The target was the RNase III domain of ribonuclease 3 from Neisseria meningitidis serogroup A / serotype 4A.

Target sequence: HAAIQKKLGYAFRDISLLRQALTHRSHHAKHNERFEFVGDSILNYTVARMLFDAFPKLTEGELSRLRASLVNEGVLAEMAAEMNVGDGLYLGAGELKSGGFRRPSILADAMEAMFAAVSFDAD

Starting minibinder sequence: SKEELKELFQEAKDKFEEKFGDADLSDKKIRKEAGELVREEFKKLVLFLVSELVKDEALRNFLARFLEVVFSSLTEDDKSDFLDKFVEEHFENR

Modelled complex:
């Protein structure tokens, strides 16, 4: 995982956090779904707070629609591809054979999980 | 700080008014240029906000990189909608 840490510009104190963030449920019971849950919250809070400060007159519904256009699977998968996250994924044999390392949903989930992993390791 | 955020916001509004205050935003070329200005100023605001909310350098840098991808990935329709919301919010009748 040296390559991913280099692209992050961050060396994990506990590398097992990065390893878990990169682990799909098909590979191991200690997988990334709970990390994904936290990472999703980090991303959505950050963008929601920016929108809240920038658009004091918009309704909650309008703010939610803008946030969805900014934080979505496609953007996360694009960033994951730029960082070659797919090369570092731990996938079960079936998922690997079906090209899981290129699947946008898997890449996006791993990306969200990595935000959580950095947050856990840094704090 | 809150004061610094307000200053960045006012700067964005001043730049927009200086360049596009009298512009015809129904003109496609002008809309594209105005949308780009709004996108760039919002990126500055977001990066500042991340620096205030997230003190850990690694998480801050990672979030900032994500947000740069977000703003680079906006469709023309998203950029146009973003421009319209910005104008409604800050200039009422543009």
């Amino acid at each position: 995982h040296a390559a991913i840490q280099k692209k992050l510009g961050y060396a994990f104190r506990d590398i097992s956090l990065l390893r878990q963030a990169l682990t799909h449920r098909s590979h191991h019971a200690k997988h990334n779904e709970r990390f994904e849950f936290v990472g999703d919250s980090i991303l959505n809070y950050t963008v929601a707070r920016m929108l809240f400060d920038a658009f004091p007159k918009l309704t909650e519904g309008e703010l939610s629609r803008l946030r969805a256009s900014l934080v979505n699977e496609g953007v996360l998968a694009e960033m994951a591809a730029e960082m070659n996250v797919g090369d570092g994924l731990y996938l079960g044999a079936g998922e690997l054979k079906s090209g899981g390392f290129r699947r946008p949903s898997i890449l996006a989930d791993a990306m969200e999980a990595m935000f959580a992993a950095v947050s856990f390791d840094a704090d | 700080s809150k004061e610094e955020l307000k200053e960045l916001f006012q700067e964005a509004k001043d730049k927009f008014e200086e360049k596009f205050g009298d512009a015809d935003l129904s003109d496609k070329k002008i809309r594209k240029e105005a949308g780009e200005l709004v996108r760039e100023e919002f990126k500055k605001l977001v990066l500042f906000l991340v620096s205030e909310l997230v003190k850990d350098e690694a998480l801050r840098n990672f979030l900032a990189r994500f947000l740069e991808v977000v703003f680079s990935s906006l469709t023309e329709d998203d950029k146009s909608d973003f421009l319209d919301k910005f104008v409604e919010e800050h200039f009422e009748n543009r």

All structures and binding outcomes here were computed, and none was measured.

The first mutant changed binder valine 46, which rested against target Met50, to leucine. It was predicted to bind more tightly than the starting design and became the incumbent. Leu46 kept that contact, and binder Leu67 also reached Met50, so the longer side chain probably helped enclose the methionine.

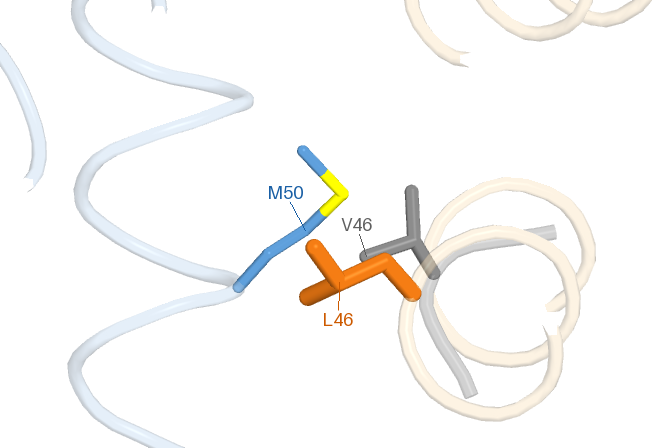
Valine 46 to leucine beside target Met50, with the old side chain gray, the new one orange and the target blue. Dashes in these pictures mark polar contacts in a single prediction; some don't hold up in repeat predictions, and the text doesn't count them.

The next mutant combined phenylalanine 42 to leucine, aspartate 56 to phenylalanine and glutamate 89 to leucine. On the target, the phenylalanine had touched Leu51, Ala54 and Phe55, the aspartate Ala122, and the glutamate the Phe55–Lys57 loop. Predicted affinity fell sharply, and the incumbent stayed. Binder Leu42 reached only target Phe55, binder Phe56 added target Asp123, and binder Leu89 lacked the glutamate's hydrogen bonds to target Lys57, one plausible cost.

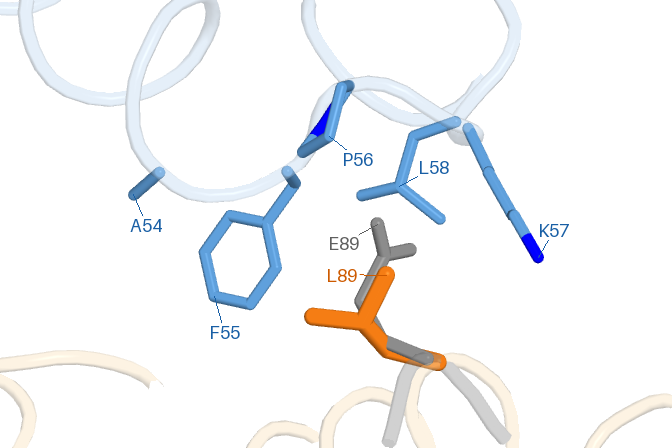
Glutamate 89 to leucine, with target Phe55, Pro56 and Lys57.

Binder alanine 58, which lay against target Tyr10, was mutated to tyrosine. In the predictions, this mutant fell far short of the incumbent. Tyr58 still met Tyr10, while contacts shifted along the binder's second helix, suggesting that the ring could not fit without disturbing the binder's seating.

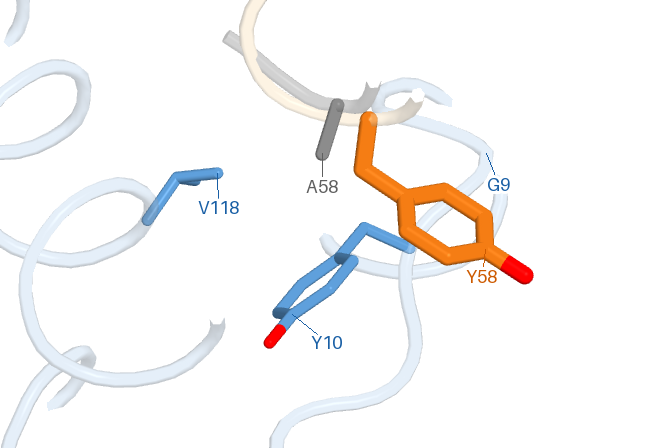
Alanine 58 to tyrosine, with target Gly9, Tyr10 and Val118.

Phenylalanine 9 to tyrosine added a hydroxyl to a binder ring that touched target Ala54. With this mutation, the modelled complex was about as stable as before, and the incumbent was kept. Tyr9 hydrogen-bonded to the backbone of target Ala54 and Phe55, perhaps merely replacing bonds to water.

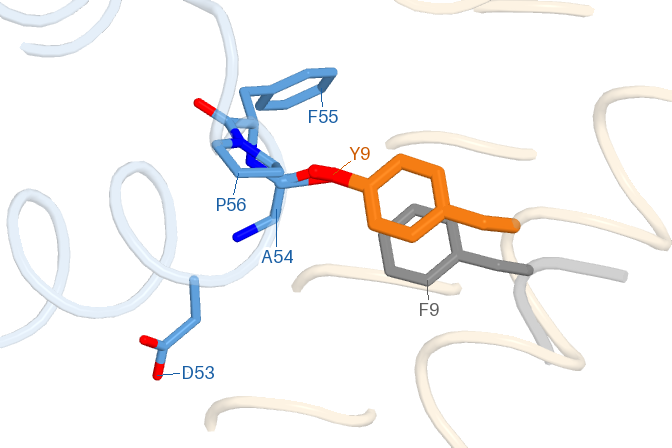
Phenylalanine 9 to tyrosine, with target Asp53 through Pro56.

Arginine 65 to lysine, valine 69 to isoleucine and glutamate 89 to glutamine came together. The arginine had bonded to the backbone of target Lys7, the valine had touched target Glu78 and Met79, and the glutamate had held target Lys57. The set appeared to hurt predicted binding and was dropped. Binder Lys65 only grazed the target, Ile69 added target Glu82, and Gln89 kept part of the bonding to Lys57. Binder Ser73 also lost its bond to target Glu78, so weaker polar anchoring may have been responsible.

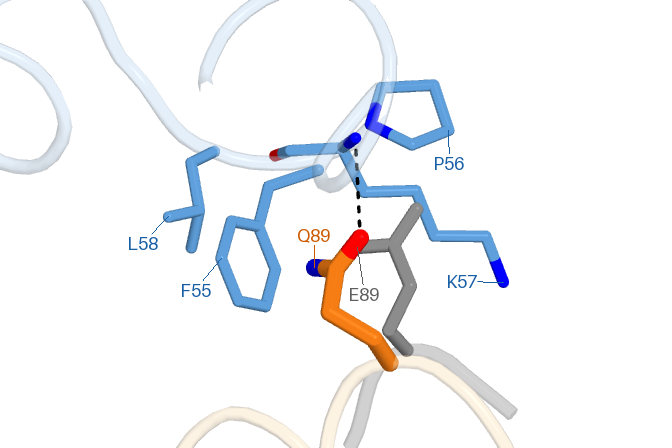
Glutamate 89 to glutamine, with target Phe55 through Leu58.

Another mutant carried serine 72 to arginine, lysine 85 to alanine and glutamate 88 to lysine. Only the old lysine had made steady contact, with target Phe55, Leu58 and Leu66. The mutant was expected to bind far more tightly and became the incumbent. Binder Arg72 and Lys88 formed salt bridges with target Glu82 and Glu62, respectively, while Ala85 stayed against Phe55 and Leu58. Binder Asp81 also paired with target Arg65. Better charge matching was a likely reason, though no mutation was tested alone.

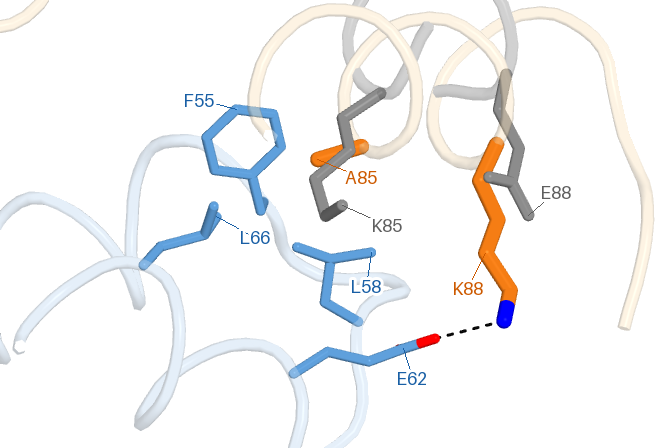
Lysine 85 to alanine and glutamate 88 to lysine, with target Phe55, Leu58, Glu62 and Leu66.

Leucine 5 to asparagine was combined with arginine 65 to isoleucine and arginine 94 to glutamate. Binder Leu5 had brushed target Asp53, binder Arg65 had bonded to target Lys7, and binder Arg94 had no regular partner. Predicted affinity was about level, leaving the incumbent in place. Of the new residues, only Ile65 engaged the target, at Met79, where nonpolar contact may have offset the lost hydrogen bond.

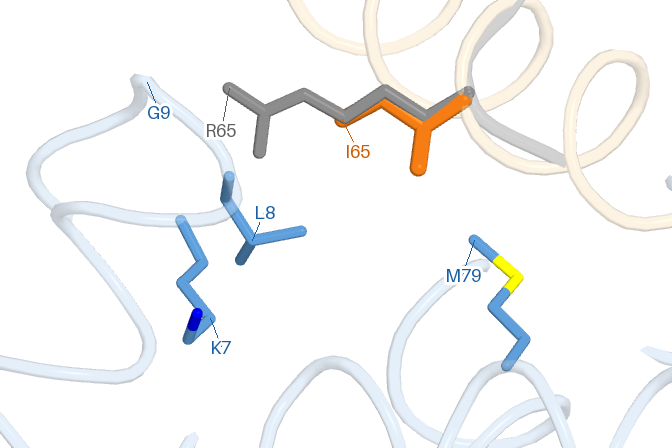
Arginine 65 to isoleucine, with target Lys7, Leu8 and Met79.

Next came phenylalanine 42 to alanine, leucine 49 to tryptophan and valine 69 to tyrosine. Their target partners had been, respectively, Leu51 and Phe55, Met50 and Asp53, and Glu78 and Met79. The set roughly matched the incumbent in the predictions and was not adopted. Binder Ala42 lost contact, but Trp49 hydrogen-bonded to target Asp53 and Tyr69 spread onto target Val75 and Glu82. Gains and losses possibly cancelled.

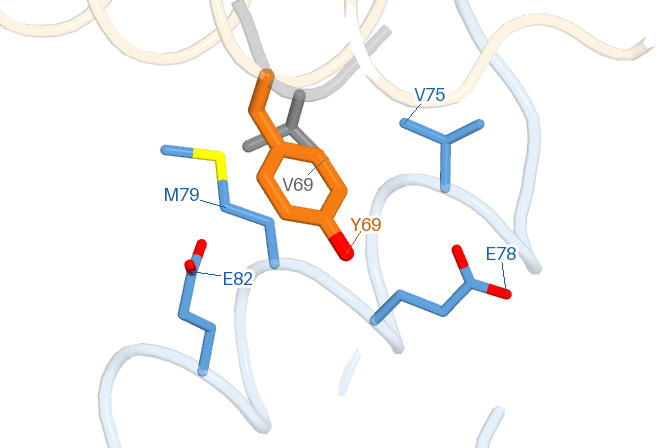
Valine 69 to tyrosine, with target Val75, Glu78, Met79 and Glu82.

Leucine 53 to tryptophan was tried with arginine 72 to asparagine and glutamate 89 to glutamine. On the target, the leucine had touched Arg49 and Met50, the arginine Glu82, and the glutamate the Lys57 loop. With these mutations, the modelled complex was less stable, so the incumbent remained. Binder Trp53 traded target Met50 for Asp53, Asn72 made no salt bridge, and Gln89 again bonded less fully to Lys57. Binder Leu46 and Leu67 also left Met50, and any of these losses could have mattered.

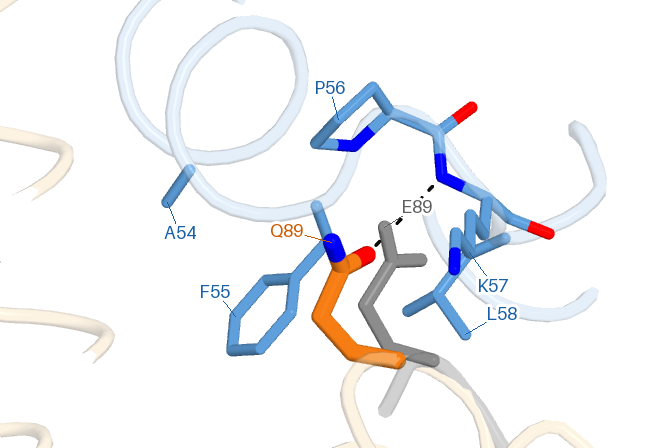
Glutamate 89 to glutamine, with target Ala54 through Leu58.

The following mutant joined valine 70 to methionine, arginine 72 to histidine and alanine 85 to valine. The old residues had met target Leu70 and Val75, Glu82, and Phe55 and Leu58, respectively. The combination seemed to hurt predicted binding badly and was set aside. Binder Met70 kept the same partners and Val85 added target Leu66, but His72 lost the salt bridge. That loss, crowding by the larger side chains, or both could explain the result.

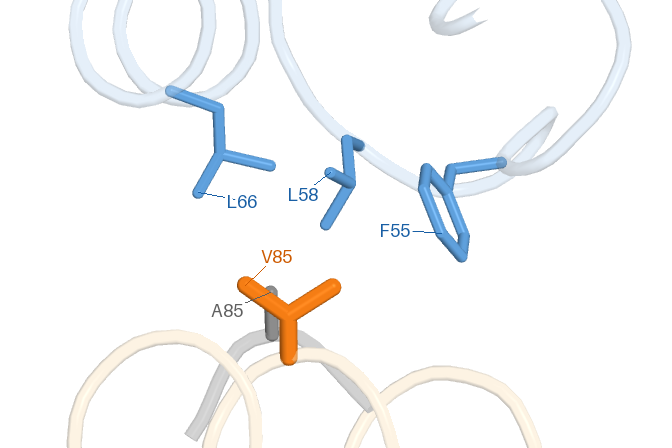
Alanine 85 to valine, with target Phe55, Leu58 and Leu66.

Binder valine 70, seated against target Leu70 and Val75, was then mutated to alanine. Tighter binding was predicted, and this mutant became the incumbent. Ala70 retained both partners, binder Phe71 reached target Leu70, and binder Arg72 added a salt bridge to target Glu78. The smaller side chain probably let the third helix settle closer.

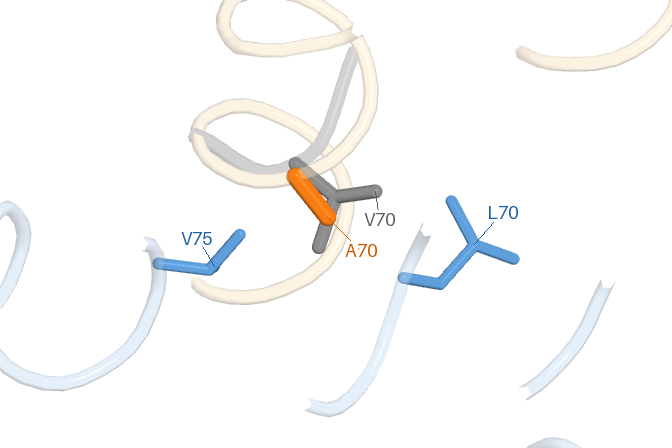
Valine 70 to alanine, with target Leu70 and Val75.

Leucine 59 to asparagine, phenylalanine 62 to leucine and glutamate 89 to serine followed. The leucine had skimmed target Phe115, Val118 and Ser119, and the glutamate had held target Lys57. The phenylalanine had sat among target Leu8, Met79, Met83, Met111, Met114, Phe115 and Val118. Predicted affinity dropped, and the incumbent stood. Binder Asn59 made only glancing contact, Leu62 kept just Leu8, Met79 and Phe115 on the target, and Ser89 let go of Lys57. This mutant alone could not separate lost packing from lost hydrogen bonds.

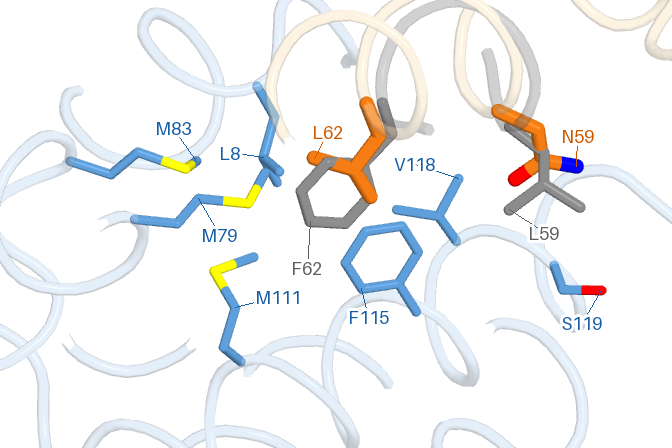
Phenylalanine 62 to leucine and leucine 59 to asparagine, with target Leu8, Met79, Phe115, Val118 and Ser119.

Valine 50 to leucine altered another binder residue touching target Met50. It slightly outperformed the incumbent in the predictions and replaced it. Leu50 stayed on the methionine, and binder Leu49 gained target Ala54, consistent with a marginally snugger fit.

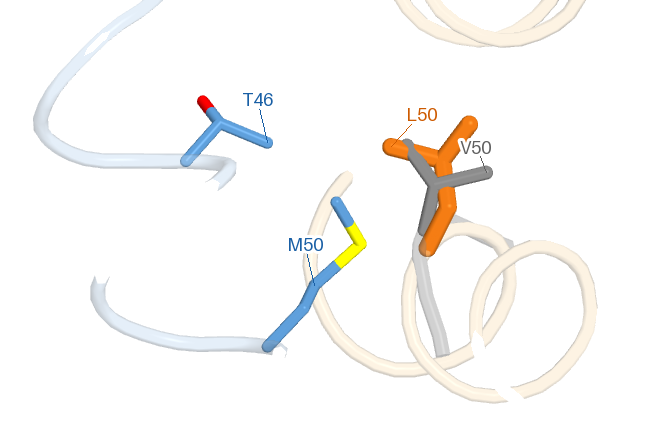
Valine 50 to leucine, with target Thr46 and Met50.

Phenylalanine 9 to glutamine, phenylalanine 42 to valine and aspartate 78 to glutamine changed residues lying against target Ala54, Phe55 and Ser69, respectively. With them, the complex was computed to be more stable, and the mutant became the incumbent. Binder Gln9 hydrogen-bonded to the Ala54 backbone, Val42 and Gln78 kept their predecessors' partners, and binder Leu45 reached Ala54. The fit there may have improved, but the credit belonged to the whole set.

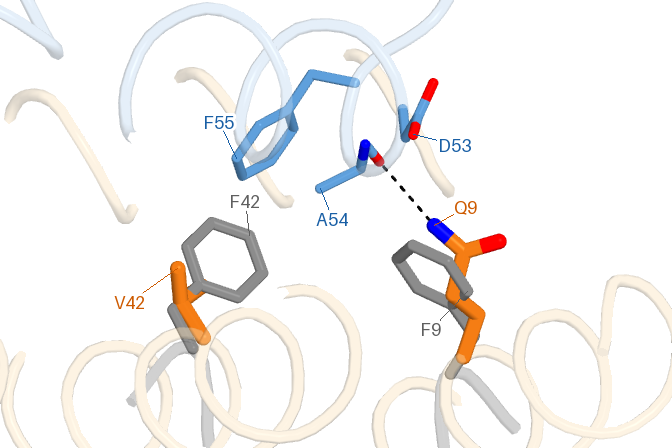
Phenylalanine 9 to glutamine and phenylalanine 42 to valine, with target Asp53, Ala54 and Phe55.

Phenylalanine 62 to leucine was tested alone, replacing the binder ring in the target's methionine-rich pocket. It looked roughly neutral for predicted binding, and the incumbent was retained. Leu62 touched target Leu8, Met79, Met83 and Phe115 but not Met111, Met114 or Val118. That packing apparently sufficed, which pointed to binder positions 59 and 89, or the combination, for the earlier loss involving Leu62.

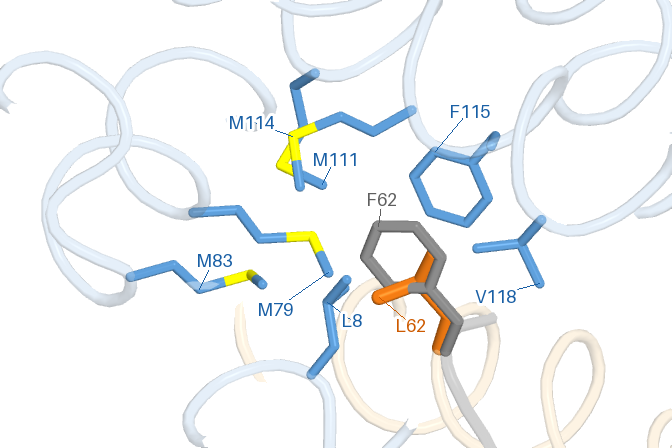
Phenylalanine 62 to leucine, with target Leu8, Met79, Met83, Met111, Met114, Phe115 and Val118.

The best design overall was this incumbent, predicted to bind far better than the start. It carried Gln9, Val42, Leu46, Leu50, Ala70, Arg72, Gln78, Ala85 and Lys88.

Final sequence: SKEELKELQQEAKDKFEEKFGDADLSDKKIRKEAGELVREEVKKLLLFLLSELVKDEALRNFLARFLEVAFRSLTEDQKSDFLDAFVKEHFENR

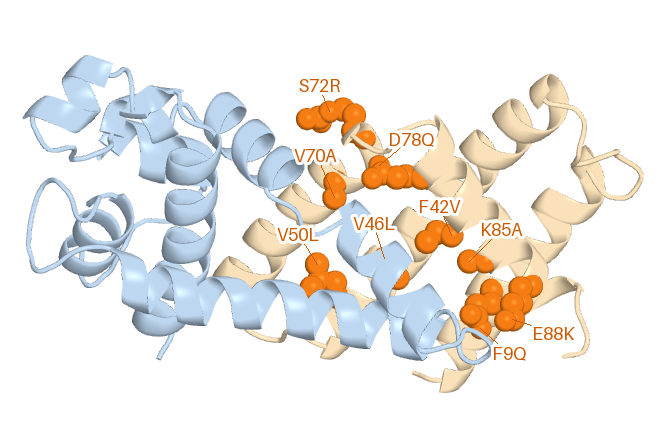
The final complex, with the target pale blue, the binder pale orange and side chains that differ from the start as orange spheres.

Against this target, the predictions favored a nonpolar core with carefully sized side chains. Leucines at binder positions 46 and 50 covered target Met50, and a small residue at 70 suited target Leu70 and Val75. Binder Phe62 and Phe66 packed around target Met79 and Phe115; leucine served about as well at 62, and 66 was never varied. Position 42 did not need a ring.

Around that core, the predictions favored positive residues at binder positions 72 and 88, facing target Glu78, Glu82 and Glu62, together with alanine at 85 and a glutamate at 89 bonded to the target's Lys57 backbone. Every mutant that replaced binder Arg72 or Glu89 fared worse, although each carried other mutations too. The predictions also argued against a bulky tyrosine at 58 and, less certainly, a long side chain at 70.